The target is a DUF3892 domain-containing protein from Alphaproteobacteria, possibly one domain of it: MGAFQVTCHKPDNDDRDRRLQGVGGPGGGGWYRTIDAMITLIKGGDQFWTVDQKGNSVWIIVAERNGREYIKTQSDGLEPNNLLALPVCP

The starting nanobody, numbered sequentially along its chain, is: QVQLVESGGSLVQPGGSLRLSCAASGRTFGLQTMGWFRQAPGKEREFVAAISLSDGSTNYADSAKGRFTLSRDNTKNTVYLQMNSLKPDDTAVYYCAAGYAIGPSRDEEDYTYWGQGTQVTVSS

Modelled complex:
């Protein structure tokens, strides 16, 4: 449908593969989605982005680790996932 | 679920050419990029080339520039790596990868699906 900004995260410090429970953003008065919901939306053609710590817009994509799908910012290599640097969702 | 099947790996003399193919099947809707990586014995897997499935833009490793050409068919489900002027240093297992990265990413962490690999051997 469109491109949506992610502005917050909910960490999962016990899940080393995904490291997130979900993410959220400001559209429609505020929204939150689990990682599984985000994976479904991205695979369906929806685009998500966030602003990294340097102020650059970066895409959020589906990736795979240890047989499990998760989400990450594009082209951040093995650096901390920029999503983890976002504020915690209310 | 997406499956990737590589083909075209072979034994070839130095200076020869090979064309590798990678066919994607399954739930391919939404894929944004496909690429090739390779791994020689005793070395880490390294980027070779990638192509954006949306606009056809490409990205090549320095070792591939001028010798390798990555293209896709009109169905968007198959990519080809044309490898010319092959050298013994090109000997490796070549892996196809696909994912949801926007643009032709060099970073293997940006890819979601991987093929089983096809062996390319360049020997004099």
């Amino acid at each position: 449908m469109g491109a949506f900004q992610v502005t917050c995260h909910k960490p999962d410090n016990d899940d080393r593969d995904r490291r997130l429970q979900g993410v959220g953003g400001p559209g429609g008065g505020g929204w939150y989605r689990t990682i599984d919901a985000m994976i479904t939306l991205i695979k369906g053609g929806d685009q998500f982005w966030t602003v990294d710590q340097k102020g650059n817009s970066v895409w959020i994509i589906v990736a795979e680790r240890n047989g499990r799908e998760y989400i990450k910012t594009q082209s951040d290599g093995l650096e901390p996932n920029n999503l983890l640097a976002l504020p915690v969702c209310p | 679920q997406v499956q990737l099947v590589e083909s075209g790996g072979s034994l070839v003399q130095p200076g020869g050419s090979l064309r590798l193919s990678c066919a994607a099947s399954g739930r391919t809707f939404g894929l944004q990029t496909m690429g090739w990586f390779r791994q020689a014995p005793g070395k880490e897997r390294e980027f070779v080339a990638a192509i954006s499935l949306s606009d056809g833009s490409t990205n090549y490793a320095d070792s591939a520039k001028g010798r390798f050409t990555l293209s896709r068919d009109n169905t968007k489900n198959t990519v080809y790596l044309q490898m010319n002027s092959l050298k013994p240093d090109d000997t490796a297992v070549y892996y196809c990868a696909a994912g949801y990265a926007i643009g032709p990413s060099r970073d293997e962490e940006d890819y979601t699906y991987w093929g089983q690999g096809t062996q390319v051997t360049v020997s004099s």

All structures and outcomes here are model predictions, untested by experiment.

The first mutant has glutamate in place of Asp107, a residue in the binder's CDR3 loop that only grazes the target's Ser75. With this mutation, the target is predicted to be engaged about as well as by the starting design, which remains the reference. Glu107 rests against the target's Ser75 and Gly77, so there seems to be room for a longer acid but little benefit.

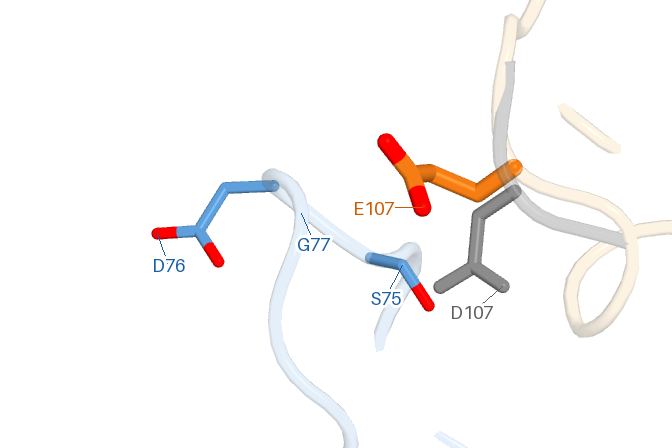
Glutamate in place of Asp107 near the target's Ser75 and Gly77, with the old side chain gray, the new one orange and target residues blue. Each close-up shows one of several predicted models, with close polar atoms joined by dashes; the text goes by what most predictions agree on, which may be fewer bonds.

The next mutant has alanine in place of CDR3's Tyr100, which lies against the target's Lys43 and Val62. The binding prediction is a large loss. No reliable pose emerges, probably because a methyl group cannot cover the nonpolar surface that the ring did.

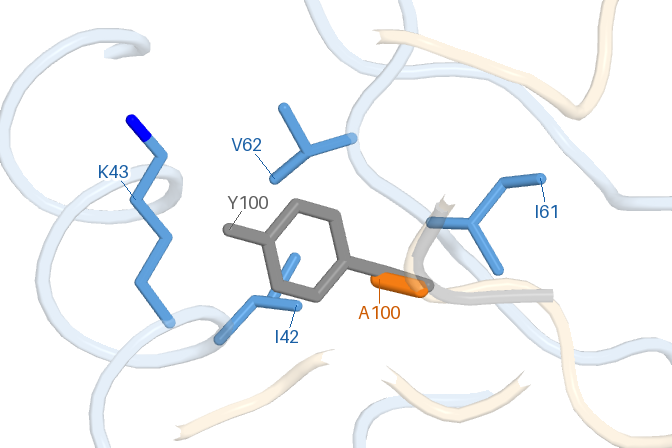
Alanine in place of Tyr100, overlaid on the reference pose, near the target's Lys43 and Val62.

Next door, methionine goes in place of Ala101, which touches the target's Gln74. The model reports severely impaired binding. It cannot place the binder with confidence, suggesting that this position lacks room for a long side chain.

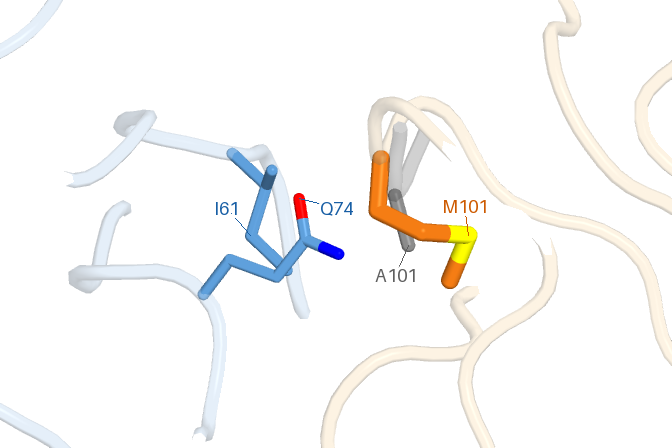
Methionine in place of Ala101, near the target's Ile61 and Gln74.

One mutant combines tryptophan in place of Tyr100, asparagine in place of Asp110 and isoleucine in place of Thr112, all in CDR3. Besides the tyrosine's packing, this involves Thr112's hydrogen bond to the target's Val62 backbone and a network around Asp110. That acid forms a salt bridge with the target's Lys72, hydrogen-bonds to Ser75, and contacts Ile61 and Gln74. The combination appears unfavorable to predicted binding. The pose is uncertain, and no single mutation can be blamed.

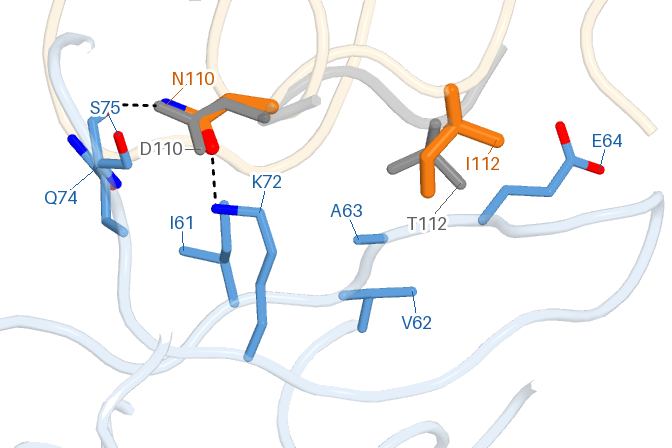
Asparagine in place of Asp110 and isoleucine in place of Thr112, near the target's Val62, Lys72 and Ser75.

Glutamate in place of Asp110 alone probes the same network. Following this mutation, the complex is predicted to be less stable. It has no dependable pose. Since the charge is preserved, the extra methylene may simply fit poorly beside the target's Ile61 and Lys72.

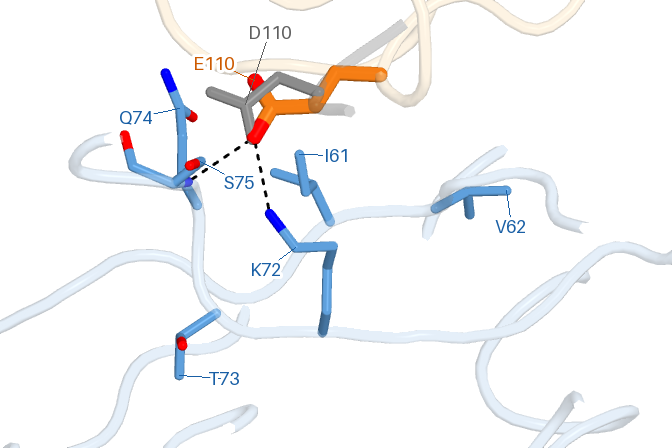
Glutamate in place of Asp110, near the target's Ile61, Lys72 and Ser75.

Another mutant carries serine in place of Ala101, glycine in place of Asp110 and arginine in place of Tyr111. The first two residues meet the target around Gln74, while the tyrosine skims its Glu64. Here the mutations sharply lower computed binding. The pose is unresolved. Losing the aspartate side chain while adding positive charge near a lysine is a plausible cause, though the effects cannot be separated.

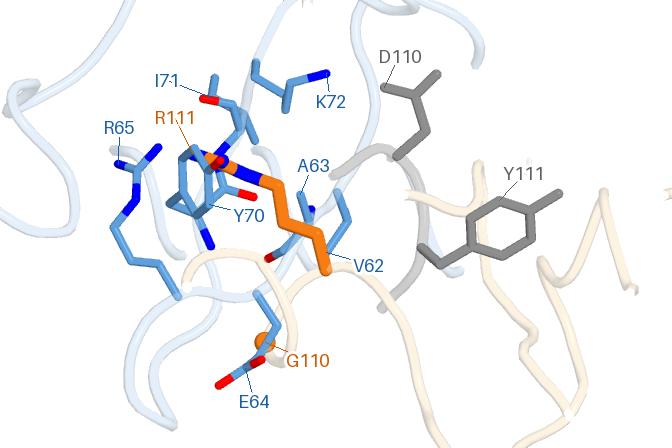
Glycine in place of Asp110 and arginine in place of Tyr111, overlaid on the reference pose, near the target's Glu64 and Lys72.

Leucine in place of Asp107 revisits the light contact with the target's Ser75. With leucine there, the target is predicted to be engaged far worse than by the reference. No convincing pose is found. Glutamate was tolerated, so charge or polarity may matter more here than the faint contact suggests.

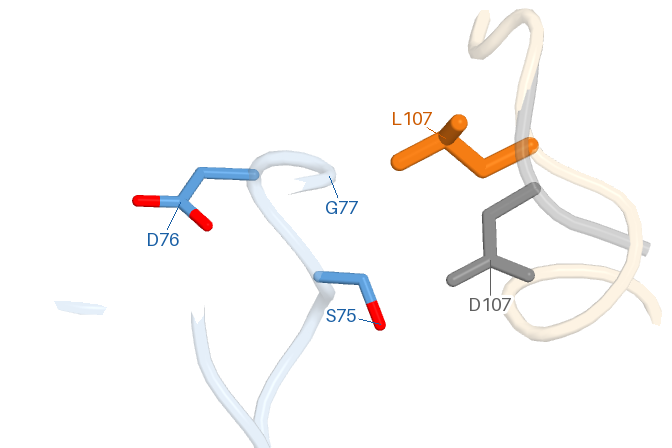
Leucine in place of Asp107, near the target's Ser75, Asp76 and Gly77.

Leucine is then tried in place of CDR3's Ile102, which leans on the target's Trp59 and hydrogen-bonds through its backbone to Gln74. The predicted effect on binding is a heavy loss. The model settles on no pose. These side chains are isomers, so leucine's forked tip may be the wrong shape for this surface.

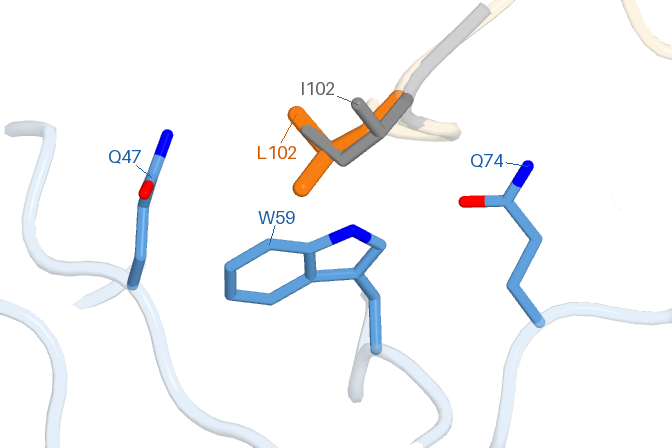
Leucine in place of Ile102, near the target's Gln47, Trp59 and Gln74.

The following mutant has leucine in place of Phe29, arginine in place of Tyr100 and glycine in place of Asp110. Phe29, in CDR1, covers the target's Gly44, and the other two meet its Lys43 and Lys72, respectively. The model indicates greatly impaired binding. The pose is unreliable. Removing aromatic rings and making the binder more positive opposite lysines could both contribute.

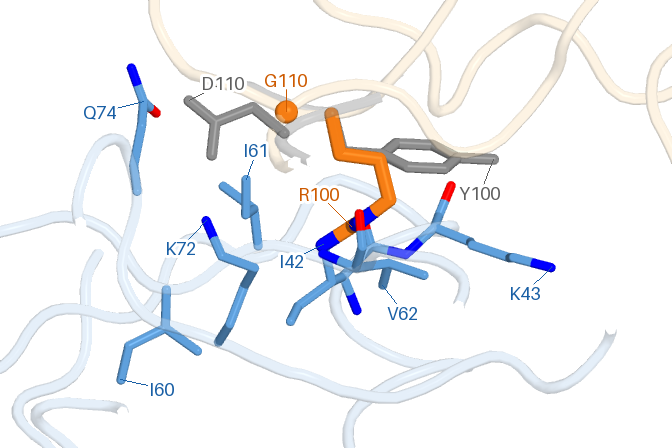
Arginine in place of Tyr100 and glycine in place of Asp110, overlaid on the reference pose, near the target's Lys43 and Lys72.

Leucine in place of Gly103 adds a side chain at a CDR3 position with no consistent target contact. In the model, this mutation is favorable to binding, and the mutant becomes the reference. Leu103 lies against the target's Gln74 and makes a backbone hydrogen bond to it. The loop's other contacts shift too: Ala101 trades the target's Gln74 for Ile61, Ile102 reaches its Gln47, and Asp107 gains a salt bridge with its Lys72, while Asp110 loses its hydrogen bonds to Ser75. Leucine probably both adds packing and steadies a loop that glycine left flexible.

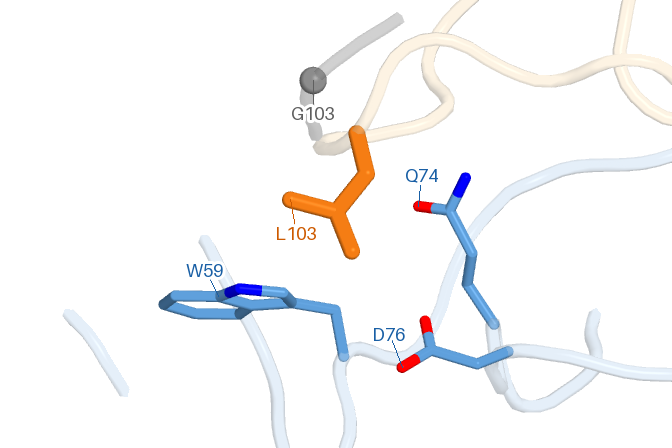
Leucine in place of Gly103, near the target's Trp59, Gln74 and Asp76.

On this background, tyrosine goes in place of CDR3's Glu109, which forms a salt bridge with the target's Arg65, a hydrogen bond with Tyr70 and a backbone-to-backbone bond with Glu64. The resulting complex is computed to be less stable. Tyr109 merely brushes the target's Ala63, and the binder's Asp107 loses its salt bridge. A neutral ring apparently cannot replace the glutamate's polar anchoring.

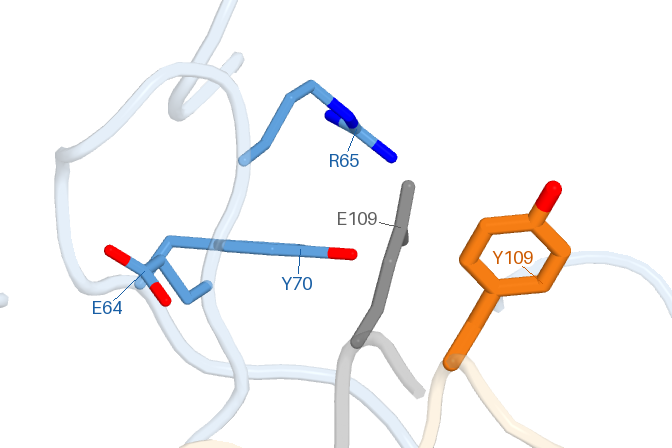
Tyrosine in place of Glu109, near the target's Glu64, Arg65 and Tyr70.

The next mutant has phenylalanine in place of Leu103, isoleucine in place of Ser105 and valine in place of Glu109. Leu103 and, faintly, Ser105 touch the target's Gln74, while Glu109 holds its Arg65 and Tyr70. Here predicted binding falls steeply. No trustworthy pose remains. Valine cannot make the glutamate's side-chain bonds, although the added bulk near Gln74 may also hurt.

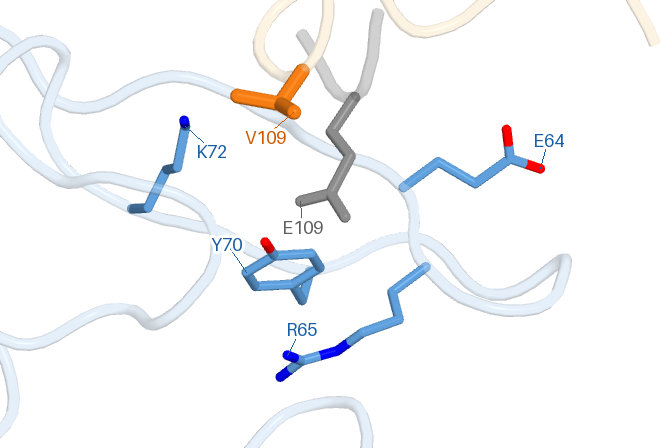
Valine in place of Glu109, near the target's Glu64, Arg65 and Tyr70.

Tyrosine in place of Asp110 changes a residue that now contacts the target's Ile61 and pairs with its Lys72. With this mutation, modelled engagement of the target is much worse than for the reference. The binder's placement is uncertain. As with glutamate here, a larger side chain probably crowds the site, and this one also removes the charge.

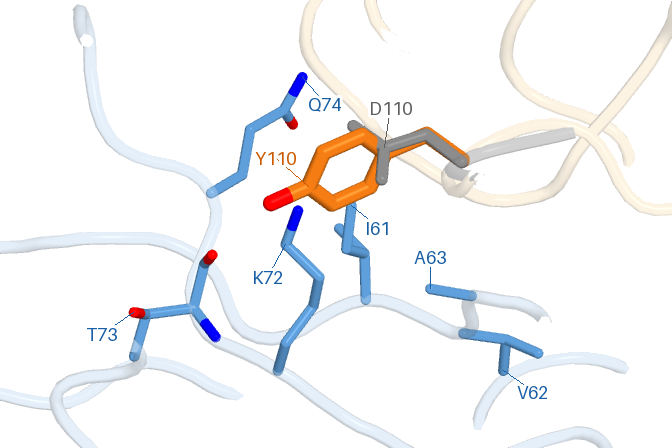
Tyrosine in place of Asp110, overlaid on the reference pose, near the target's Ile61 and Lys72.

Alanine in place of Tyr100 and leucine in place of Ile102 are now combined with alanine in place of Ser105. The original residues meet the target at Lys43 and Val62, at Gln47 and Trp59, and lightly at Gln74, respectively. The binding forecast is a large loss. No firm pose results. The first two mutations were each damaging alone, so this says little about Ser105.

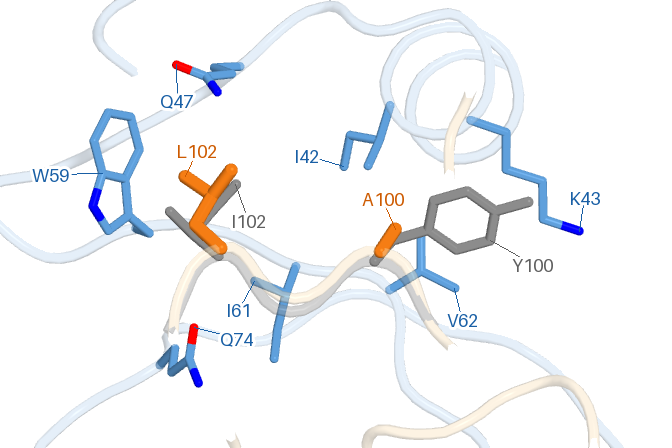
Alanine in place of Tyr100 and leucine in place of Ile102, overlaid on the reference pose, near the target's Lys43 and Trp59.

Another mutant has serine in place of Gly30, glutamate in place of Asp107 and asparagine in place of Asp110. Gly30, in CDR1, grazes the target's Lys43 and Gly45, and both aspartates pair with its Lys72. The model gives essentially unaltered binding, and the reference stands. Ser30 hydrogen-bonds to the target's Lys43 backbone, Glu107 skims its Gly77, and Asn110 stays against its Ile61. Neither Glu107 nor Asn110 pairs with Lys72, but the binder's Glu109 switches to it from Arg65, and Tyr100 leaves the target's Val62. Gains and losses may cancel, with one acid standing in for the others.

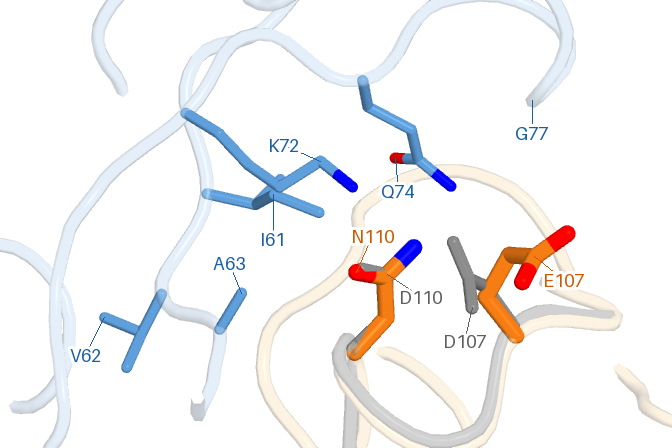
Glutamate in place of Asp107 and asparagine in place of Asp110, near the target's Ile61, Lys72 and Gly77.

Glutamine is tried in place of Ala101, which sits against the target's Ile61. This mutation appears strongly unfavorable to computed binding. The pose is again indeterminate. Polar glutamine fares like nonpolar methionine, pointing to size as the likely problem.

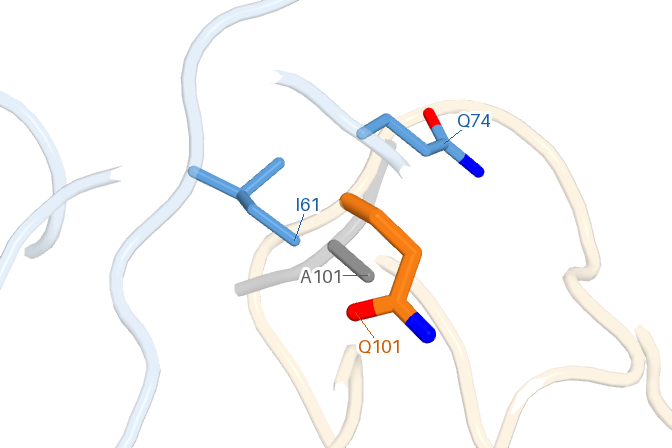
Glutamine in place of Ala101, near the target's Ile61 and Gln74.

Serine in place of Gly30 is next joined by methionine in place of Ile102 and leucine in place of Thr112. Gly30 is close to the target's Lys43, Ile102 rests on its Gln47 and Trp59, and Thr112 now only skirts its Val62, Glu64 and Glu69. Following these mutations, the complex is predicted to be more stable, and this mutant becomes the reference. Ser30 again bonds to the target's Lys43 backbone, Met102 keeps the isoleucine's contacts, and Leu112 settles against the target's Val62, Ala63 and Glu64. Tyr100 loses the target's Val62, and Ala101 its Ile61. Flexible, unbranched methionine may fit where leucine did not, and Leu112 adds nonpolar contact, but no mutation can be credited alone.

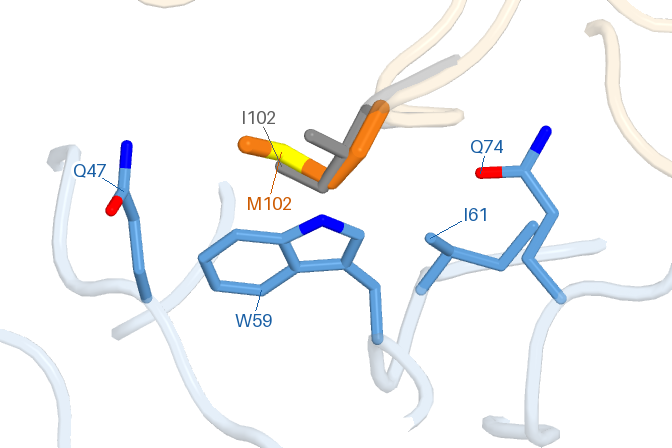
Methionine in place of Ile102, near the target's Gln47, Trp59 and Gln74.

A further mutant has phenylalanine in place of Tyr100, tyrosine in place of Leu103 and aspartate in place of Glu109. The original residues contact the target at Ile42 and Lys43, at Gln74, and at Glu64, Arg65 and Tyr70, respectively. Here the mutations greatly reduce expected binding. No pose is well supported. The missing hydroxyl, the bulkier ring or the shorter acid could each be responsible.

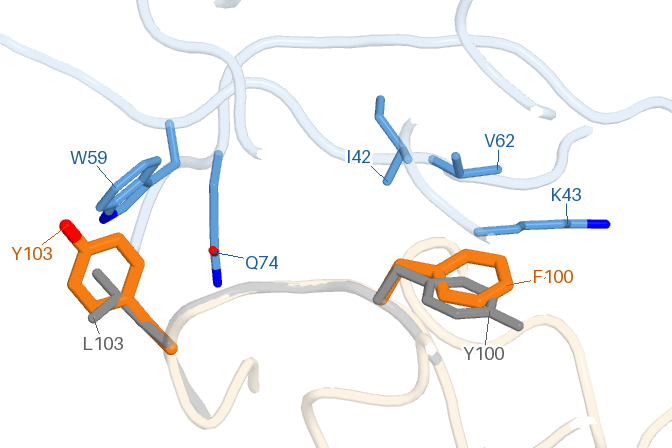
Phenylalanine in place of Tyr100 and tyrosine in place of Leu103, overlaid on the reference pose, near the target's Lys43 and Gln74.

The best design overall carries Ser30, Met102, Leu103 and Leu112. It is predicted to bind far better than the starting nanobody, with moderate confidence in the interface. Its sequence is: QVQLVESGGSLVQPGGSLRLSCAASGRTFSLQTMGWFRQAPGKEREFVAAISLSDGSTNYADSAKGRFTLSRDNTKNTVYLQMNSLKPDDTAVYYCAAGYAMLPSRDEEDYLYWGQGTQVTVSS

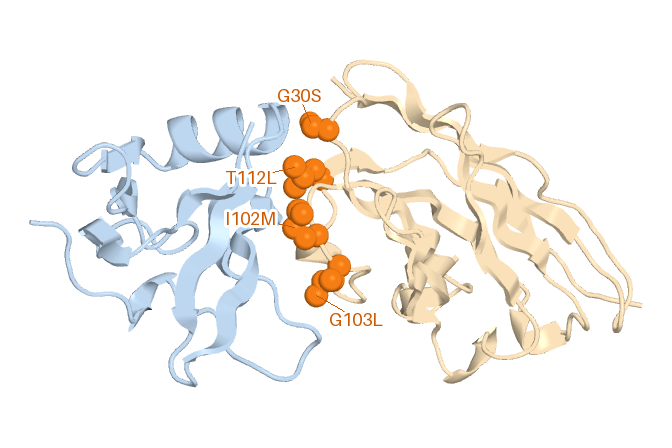
The final complex, with the target pale blue, the binder pale orange and side chains that differ from the start as orange spheres.

Against this target, the predictions favor an interface carried mainly by CDR3. Tyrosine at binder position 100 covers the target's Ile42 and Lys43, and position 101 should stay small. Methionine or isoleucine at 102 fits against the target's Gln47 and Trp59. Leucine at 103, the only mutation to help on its own, meets the target's Gln74, and leucine at 112 lies along its Val62 to Glu64. From CDR1, Phe29 and Ser30 meet the target's Gly44 and Lys43 backbone.

The predictions also favor acids opposite the target's basic residues: Glu109 for Arg65, and Asp107 and Asp110 for Lys72, though glutamate at 107 and asparagine at 110 can be tolerated. They disfavor alanine at 100, long side chains at 101, leucine at 102 or 107, tyrosine at 109 and larger residues at 110. Rings at 103 are suspect, but were tried only alongside other mutations.